# Designing a minibinder against octanoyltransferase

The target is an octanoyltransferase from Campylobacterales.

Target sequence: MIVHDWGEIAYVRASKQMHALHVKAQQDGQNHLILCSHPAVFTVGSDEQKHFKVPTVQSDRGGSVTCHSRGQNIFYFCFQVKQPARFYKKVLDAFESFFMKNLPAVTYDKNNPGFYIQNRKIASLGFRYSRGVSLHGVALNVDVDLDFHSLVSPCNLTNIVPTSLKNEGVTLTLKEVNEQLIYLIGKHFEDAV

Starting minibinder: MKKNITVPFSGEDAGLSRVEKIDKFMSKLSDKKRKSSGEEKLRVYELLAAVQMNEENVELKPV

The predicted pose of the binder on its target:
Amino acid sequence: MIVHDWGEIAYVRASKQMHALHVKAQQDGQNHLILCSHPAVFTVGSDEQKHFKVPTVQSDRGGSVTCHSRGQNIFYFCFQVKQPARFYKKVLDAFESFFMKNLPAVTYDKNNPGFYIQNRKIASLGFRYSRGVSLHGVALNVDVDLDFHSLVSPCNLTNIVPTSLKNEGVTLTLKEVNEQLIYLIGKHFEDAV
Amino acid sequence: MKKNITVPFSGEDAGLSRVEKIDKFMSKLSDKKRKSSGEEKLRVYELLAAVQMNEENVELKPV
Repeated sequence: MIVHDWGEIAYVRASKQMHALHVKAQQDGQNHLILCSHPAVFTVGSDEQKHFKVPTVQSDRGGSVTCHSRGQNIFYFCFQVKQPARFYKKVLDAFESFFMKNLPAVTYDKNNPGFYIQNRKIASLGFRYSRGVSLHGVALNVDVDLDFHSLVSPCNLTNIVPTSLKNEGVTLTLKEVNEQLIYLIGKHFEDAV
Repeated sequence: MKKNITVPFSGEDAGLSRVEKIDKFMSKLSDKKRKSSGEEKLRVYELLAAVQMNEENVELKPV
């Protein structure tokens, strides 16, 4: 597993770089994990046509609208994938291990993909699979502006609100969160870091 | 009628690359206080999104 730390990077620039790395992963047979964050932006997955009060960027991932901002740790995966369901399970297992250690009240909701404490969403997942390699990943709210993340409701009937590790009383730094998840992802995928 | 977005930079930053100047501008916008009004905060977020969507087309302007 090769780890790339891009820091805070503009969303569209990161998207172009991730797609370039997706091509490279098809050639080198390696698993590439990207760590980054984005300035404030809303992205919309495939088939979503709802109008939003804020500007949105179209993404080729699955799912609906999601929010990115400073204080959200993003994990993009350009990994070798033979069976998408098995890949997805390994991603879930890594993040569930992280939450079991740091905030055990968190659960995965298969019906509204993401990690939650009751009605409070702390992480979003969205993937695409093309040419035997994954794209996109997981966005984990560590220390975000929750007012910004609340500007868009993903569903008309939802009582879902955003939360973060800091808001739930977890004092890990952004760097410490990345360090733990690099280790856990590497462990669950059997690839060397 | 799309207007070009102007990204200002100070003289101390004149040696930074185009990307570095843009990233520094967005970083300063992101550092704005969380106590900004809802309208002011929304305008900052709209500008951040617009810069990210149109990075190739922004105009860099010294101040």

All structures and outcomes here are model predictions, and none has been checked by experiment.

## The charged contacts and Pro39

What does S30K/K41E do to the starting design? It is predicted to impair binding. The binder's Ser30 only grazes the target, but Lys41, on its second helix, forms salt bridges with the target's Asp145 and Asp147. Glutamate would probably be repelled there, although the candidate has no reliable pose in which to check.

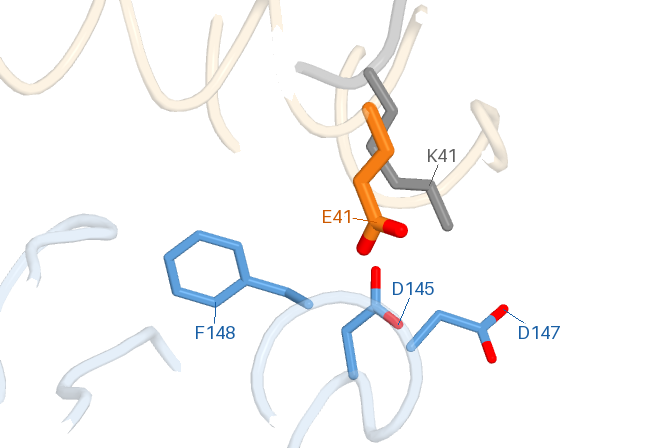
K41E, laid onto the earlier pose near Asp145, Asp147 and Phe148, with the old side chain gray, the new one orange and target residues blue. Throughout, dashed lines are the polar contacts of just the one model drawn; only those that persist from model to model count as bonds in the text.

How does M26I/S27D, on the first helix, compare? Computed binding goes up. Ile26 rests on the target's Pro39 as methionine did, while Asp27 turns a hydrogen bond with the target's Arg70 into a salt bridge, despite the like charge of nearby Glu8. The binder's Lys33 also gains contacts with Ala40, Asp145 and Phe148. Either replacement could be responsible, and both are carried forward.

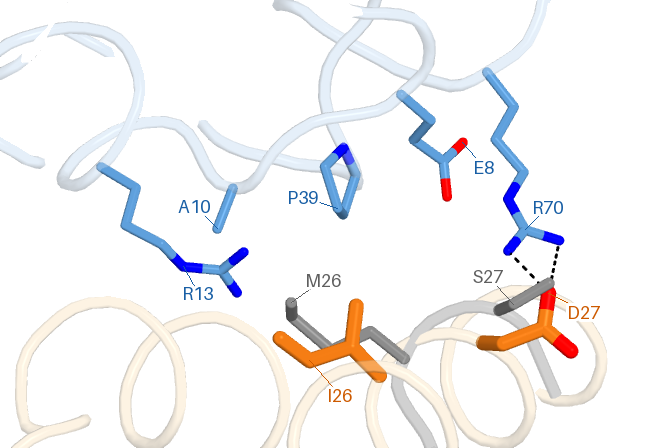
M26I/S27D near Glu8, Pro39 and Arg70.

## Around Pro55 and Phe148

What happens with A49L, on the second helix? This replacement is predicted to be beneficial. Alanine hardly reaches the target's Pro55, whereas leucine lies against Val41, Pro55 and Val57, apparently covering a hydrophobic patch. The binder's Met53 also picks up the target's Val12. Leu49 joins the best design so far.

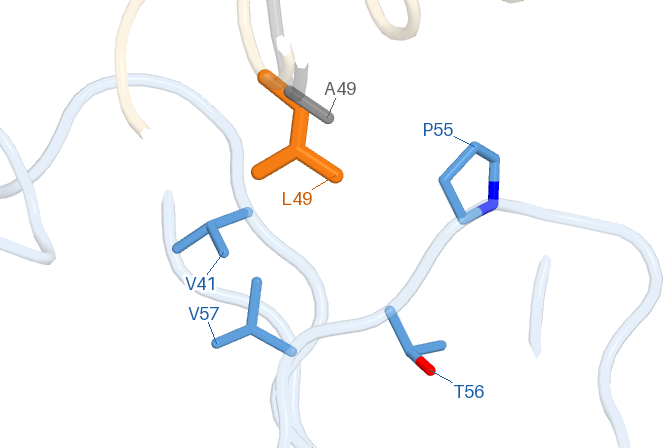
A49L among Val41, Pro55, Thr56 and Val57.

Does D31Y/L42M make a difference? It is predicted to be neutral and is not kept. Position 31 only brushes the target's Arg70 with either side chain, and methionine at 42 meets the target's Val54 just as leucine does.

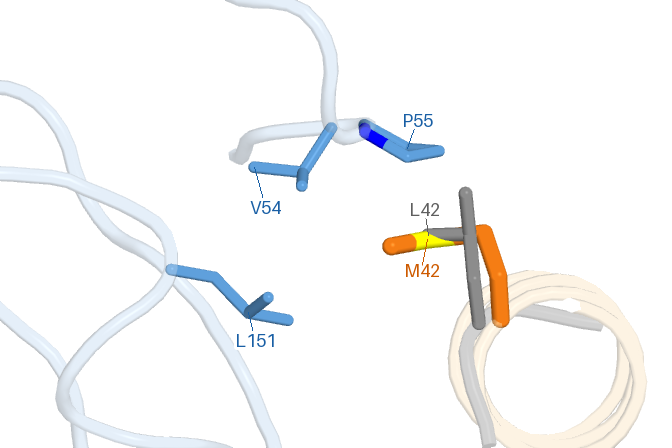
L42M beside Val54, Pro55 and Leu151.

What about K41V alone? Computed binding drops sharply. Valine keeps lysine's contact with the target's Phe148 but cannot form its salt bridge to Asp145, and the binder's Arg34 stops resting against that aspartate. Hydrophobic contact alone seems insufficient here.

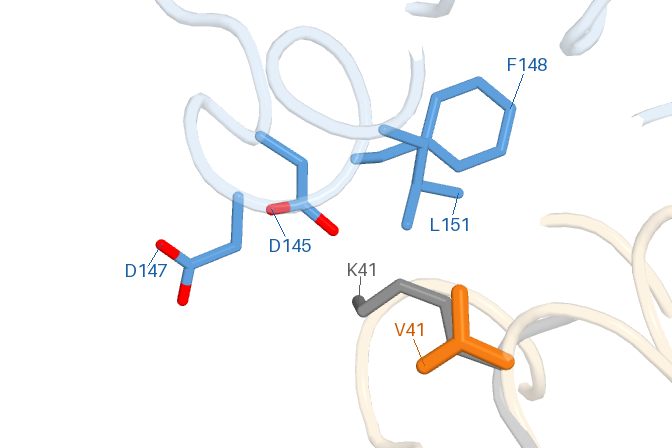
K41V near Asp145, Asp147 and Phe148.

How does V19W/Y45F fare? The candidate is expected to be a much weaker binder. On the second helix, phenylalanine retains Tyr45's nonpolar contacts but lacks the hydroxyl that bonds to the target backbone at Phe42 and Pro55. On the first, Val19 scarcely touches the target, while tryptophan reaches its Glu8, Ala10, Pro39 and Arg70. The pose shifts, breaking the binder's Asp23 and Asp27 from their usual partners, Arg13 and Arg70. Either replacement could be costly.

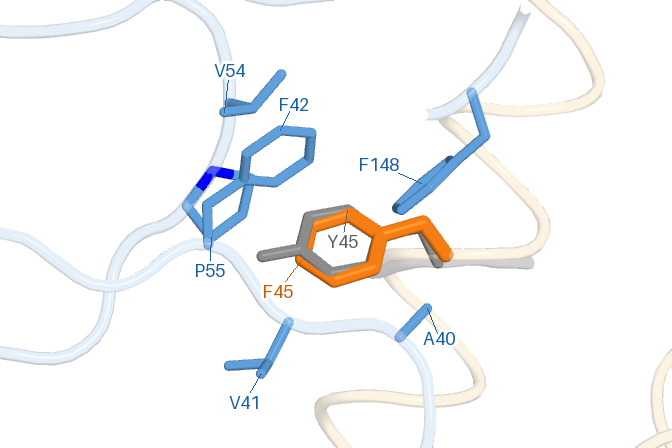
Y45F among Ala40, Val41, Phe42, Pro55 and Phe148.

## The polar anchors

Where does R34F/K41D lead? It is predicted to be strongly deleterious. The binder's Arg34 forms a salt bridge and a backbone hydrogen bond with the target's Asp143; phenylalanine instead leans on Ala40 and Phe148, which the binder's Lys33 no longer touches. Asp41 holds no lasting contact. Removing positive charge from this acidic patch is a likely cause.

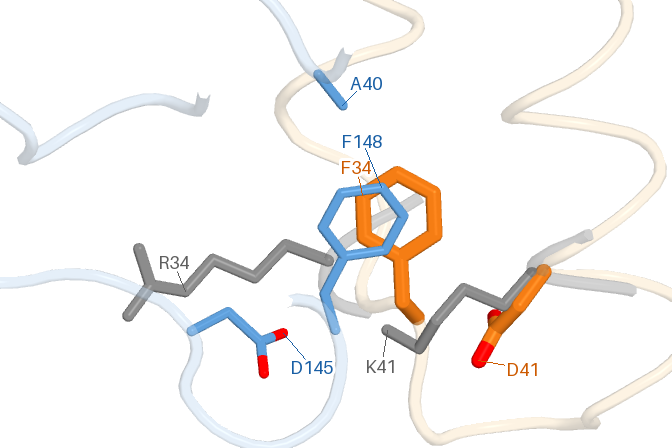
R34F/K41D near Ala40, Asp145 and Phe148, with the old binder laid onto the new pose.

What follows from Q52E, on the second helix? Computed binding goes down. Glutamine hydrogen-bonds to the target backbone at Tyr11 and Ala40, whereas glutamate keeps only the contact with Pro39. The two are similar in shape, so the amide's ability to donate hydrogen bonds probably matters.

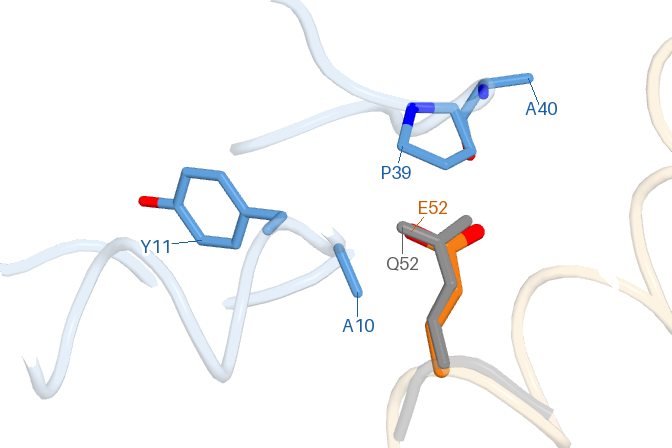
Q52E beside Ala10, Tyr11, Pro39 and Ala40.

What is the effect of D23N/E56L? It is predicted to impair binding severely. Asp23 on the first helix and Glu56 in a binder loop pair with the target's Arg13 and Lys16, respectively. Both salt bridges vanish, as does the bond from the binder's Gln52 to Tyr11, suggesting that this basic patch favors acidic partners.

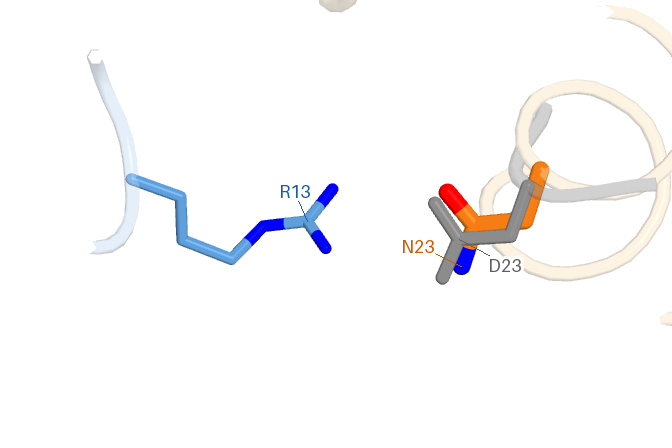
D23N beside Arg13.

And V7I/K33A? This candidate is expected to be a weaker binder. Position 7, on a binder strand, makes no steady target contact either way. Alanine at 33 gives up lysine's contacts with the target's Ala40 and Phe148 and its salt bridge to Asp145. Shortening that side chain is the likelier cause, though it is not isolated.

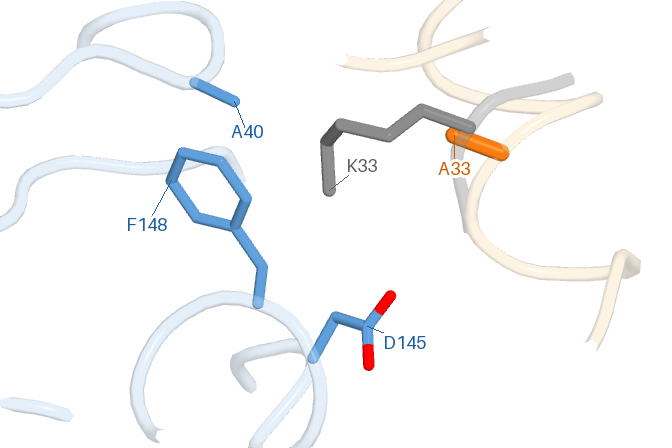
K33A near Ala40, Asp145 and Phe148.

## The helix faces along Pro39, Val41 and Val57

What comes of D23Y/L49Y? Computed binding falls steeply. Tyr23 trades the salt bridge with the target's Arg13 for contacts with Ile9 and the Ala10 backbone. Tyr49 gains a backbone hydrogen bond to the target's Thr56 but leaves Val41, and the binder's Gln52 loses its bond to Tyr11. The new contacts apparently cannot replace the old ones.

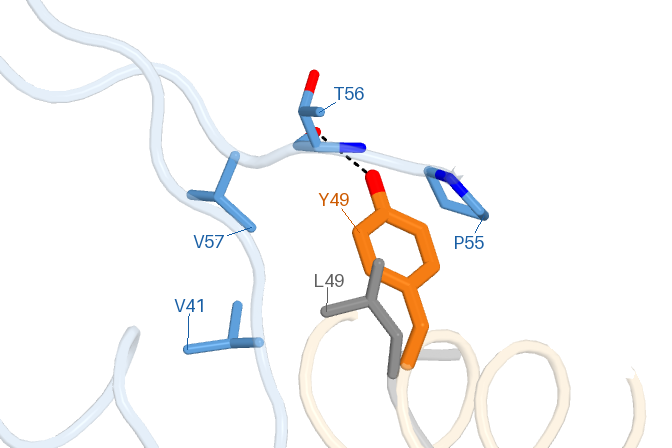
L49Y among Val41, Pro55, Thr56 and Val57.

How does D27W/L49I turn out? The pair is predicted to be highly deleterious. Tryptophan spreads across the target's Glu8, His38, Pro39 and Arg70 but forfeits the salt bridge to Arg70. Isoleucine, branching closer to the backbone than leucine, misses the target's Val57. The binder's Met53 and Glu56 also lose Val12 and Lys16, so several losses may contribute.

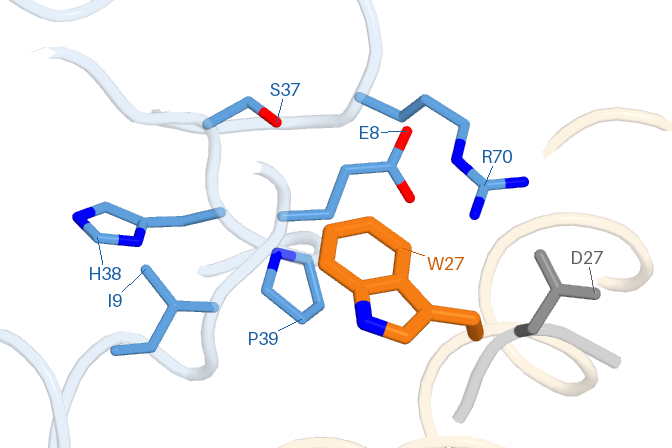
D27W near Glu8, His38, Pro39 and Arg70.

What does Y45H/Q52N bring? The candidate is expected to be a far weaker binder. Both original side chains hydrogen-bond to the target backbone, and both replacements are shorter. They may fail to reach, but the pose is too uncertain to tell.

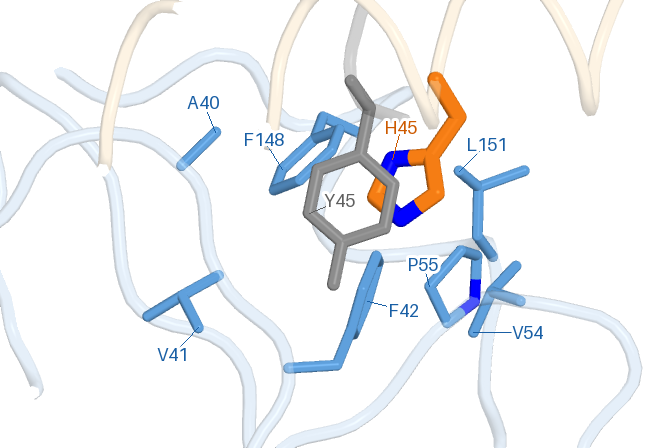
Y45H near Ala40, Val41, Phe42, Pro55 and Phe148.

## Around Phe148, Val12 and Phe42

What about K33L/M53I? It is predicted to improve binding, and both replacements are kept. Leu33 gives up the target's Asp145 and Ala40 but stays against Phe148. Ile53 keeps the target's Val12 and loses Val57, while the binder's Tyr45 gains Val54. These contacts do not readily explain the gain. Set beside the alanine candidate, they suggest that reaching Phe148 matters more at position 33 than charge.

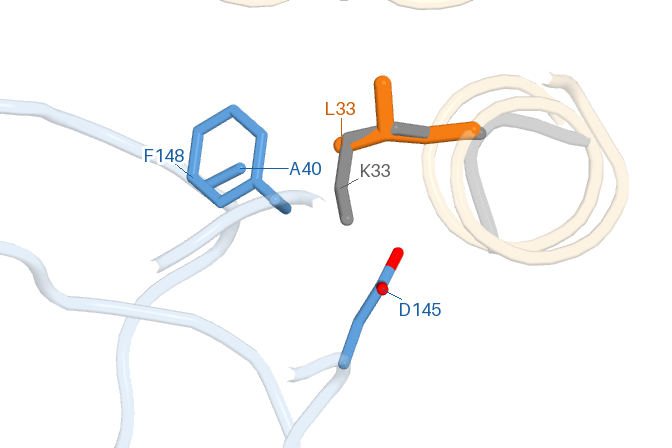
K33L near Ala40, Asp145 and Phe148.

How does Q52H/E55K compare with this best design so far? It is predicted to be deleterious. Histidine preserves the hydrogen bond to the target's Ala40 but not to Tyr11. In the binder loop, lysine removes Glu55's salt bridge with the target's Arg13 and may be repelled by it. The binder's Asp23 and Asp31 lose salt bridges too.

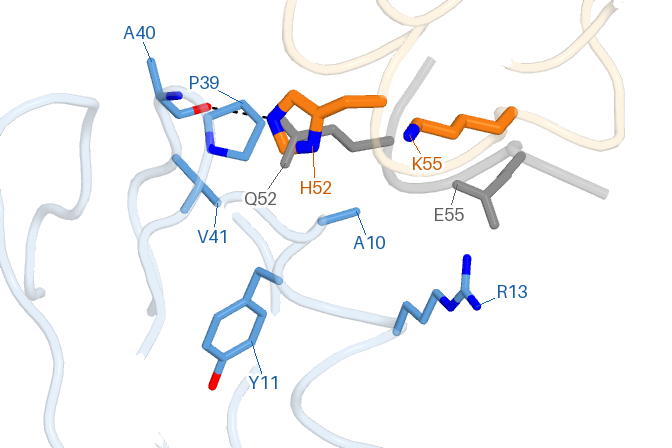
Q52H/E55K near Tyr11, Arg13, Pro39 and Ala40.

What happens with Y45E/E46N? Computed binding goes down markedly. The binder's Glu46 rests on the target's Pro55, and Tyr45 sits in a largely hydrophobic site while bonding to its backbone. A carboxylate seems a poor substitute for that ring, though no dependable pose emerges.

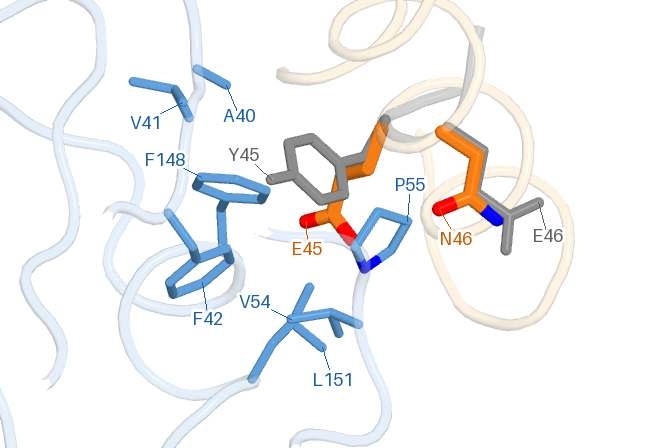
Y45E, laid onto the earlier pose among Val41, Phe42, Pro55 and Phe148.

What does Y45F/L49M do? It is predicted to impair binding. Phe45 again lacks tyrosine's backbone hydrogen bonds and also loses the target's Val54. Met49 misses the target's Val57, although the binder's Ile53 picks it up. Both candidates with Phe45 point to a role for the hydroxyl, but neither isolates it.

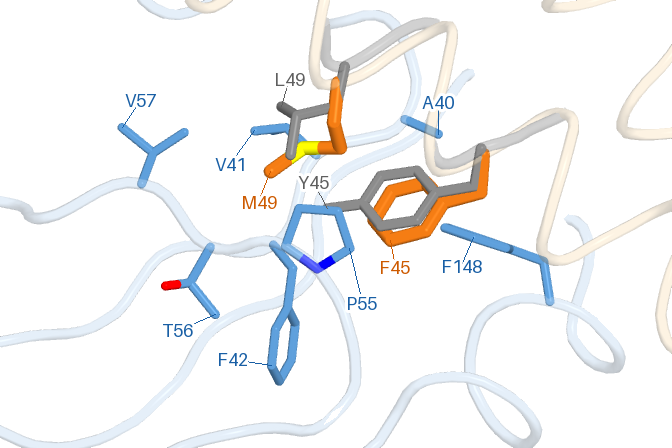
Y45F/L49M among Val41, Phe42, Pro55 and Val57.

## What the target favors

The best design overall carries M26I/S27D/K33L/A49L/M53I. It is expected to be a much stronger binder than the starting design, and its interface is predicted with confidence.

Final sequence: MKKNITVPFSGEDAGLSRVEKIDKFIDKLSDKLRKSSGEEKLRVYELLLAVQINEENVELKPV

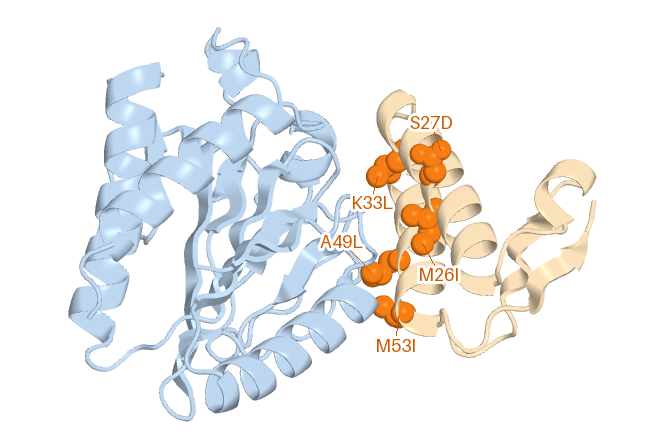
The final complex, with the target pale blue, the binder pale orange and side chains that differ from the start as orange spheres.

The predictions favor a hydrophobic center held by backbone hydrogen bonds. The binder's Tyr45 supplies a ring and a hydroxyl, Leu49 covers the target's Val41, Pro55 and Val57, and Gln52 offers an amide to the target backbone. Nonpolar side chains at binder positions 26, 33 and 53 suit the target's Pro39, Phe148 and Val12, respectively.

Around this center, the predictions favor complementary charges: positive at binder positions 34 and 41, facing the target's Asp143 and Asp145, and negative at 23, 27, 55 and 56, facing its Arg13, Arg70 and Lys16. They disfavor removing or reversing these charges, even for a large aromatic ring, cutting position 33 down to alanine, and swapping Tyr45, Leu49 or Gln52 even for close relatives. The single replacements at 41, 49 and 52 give the clearest evidence, while the other preferences are inferred from paired changes.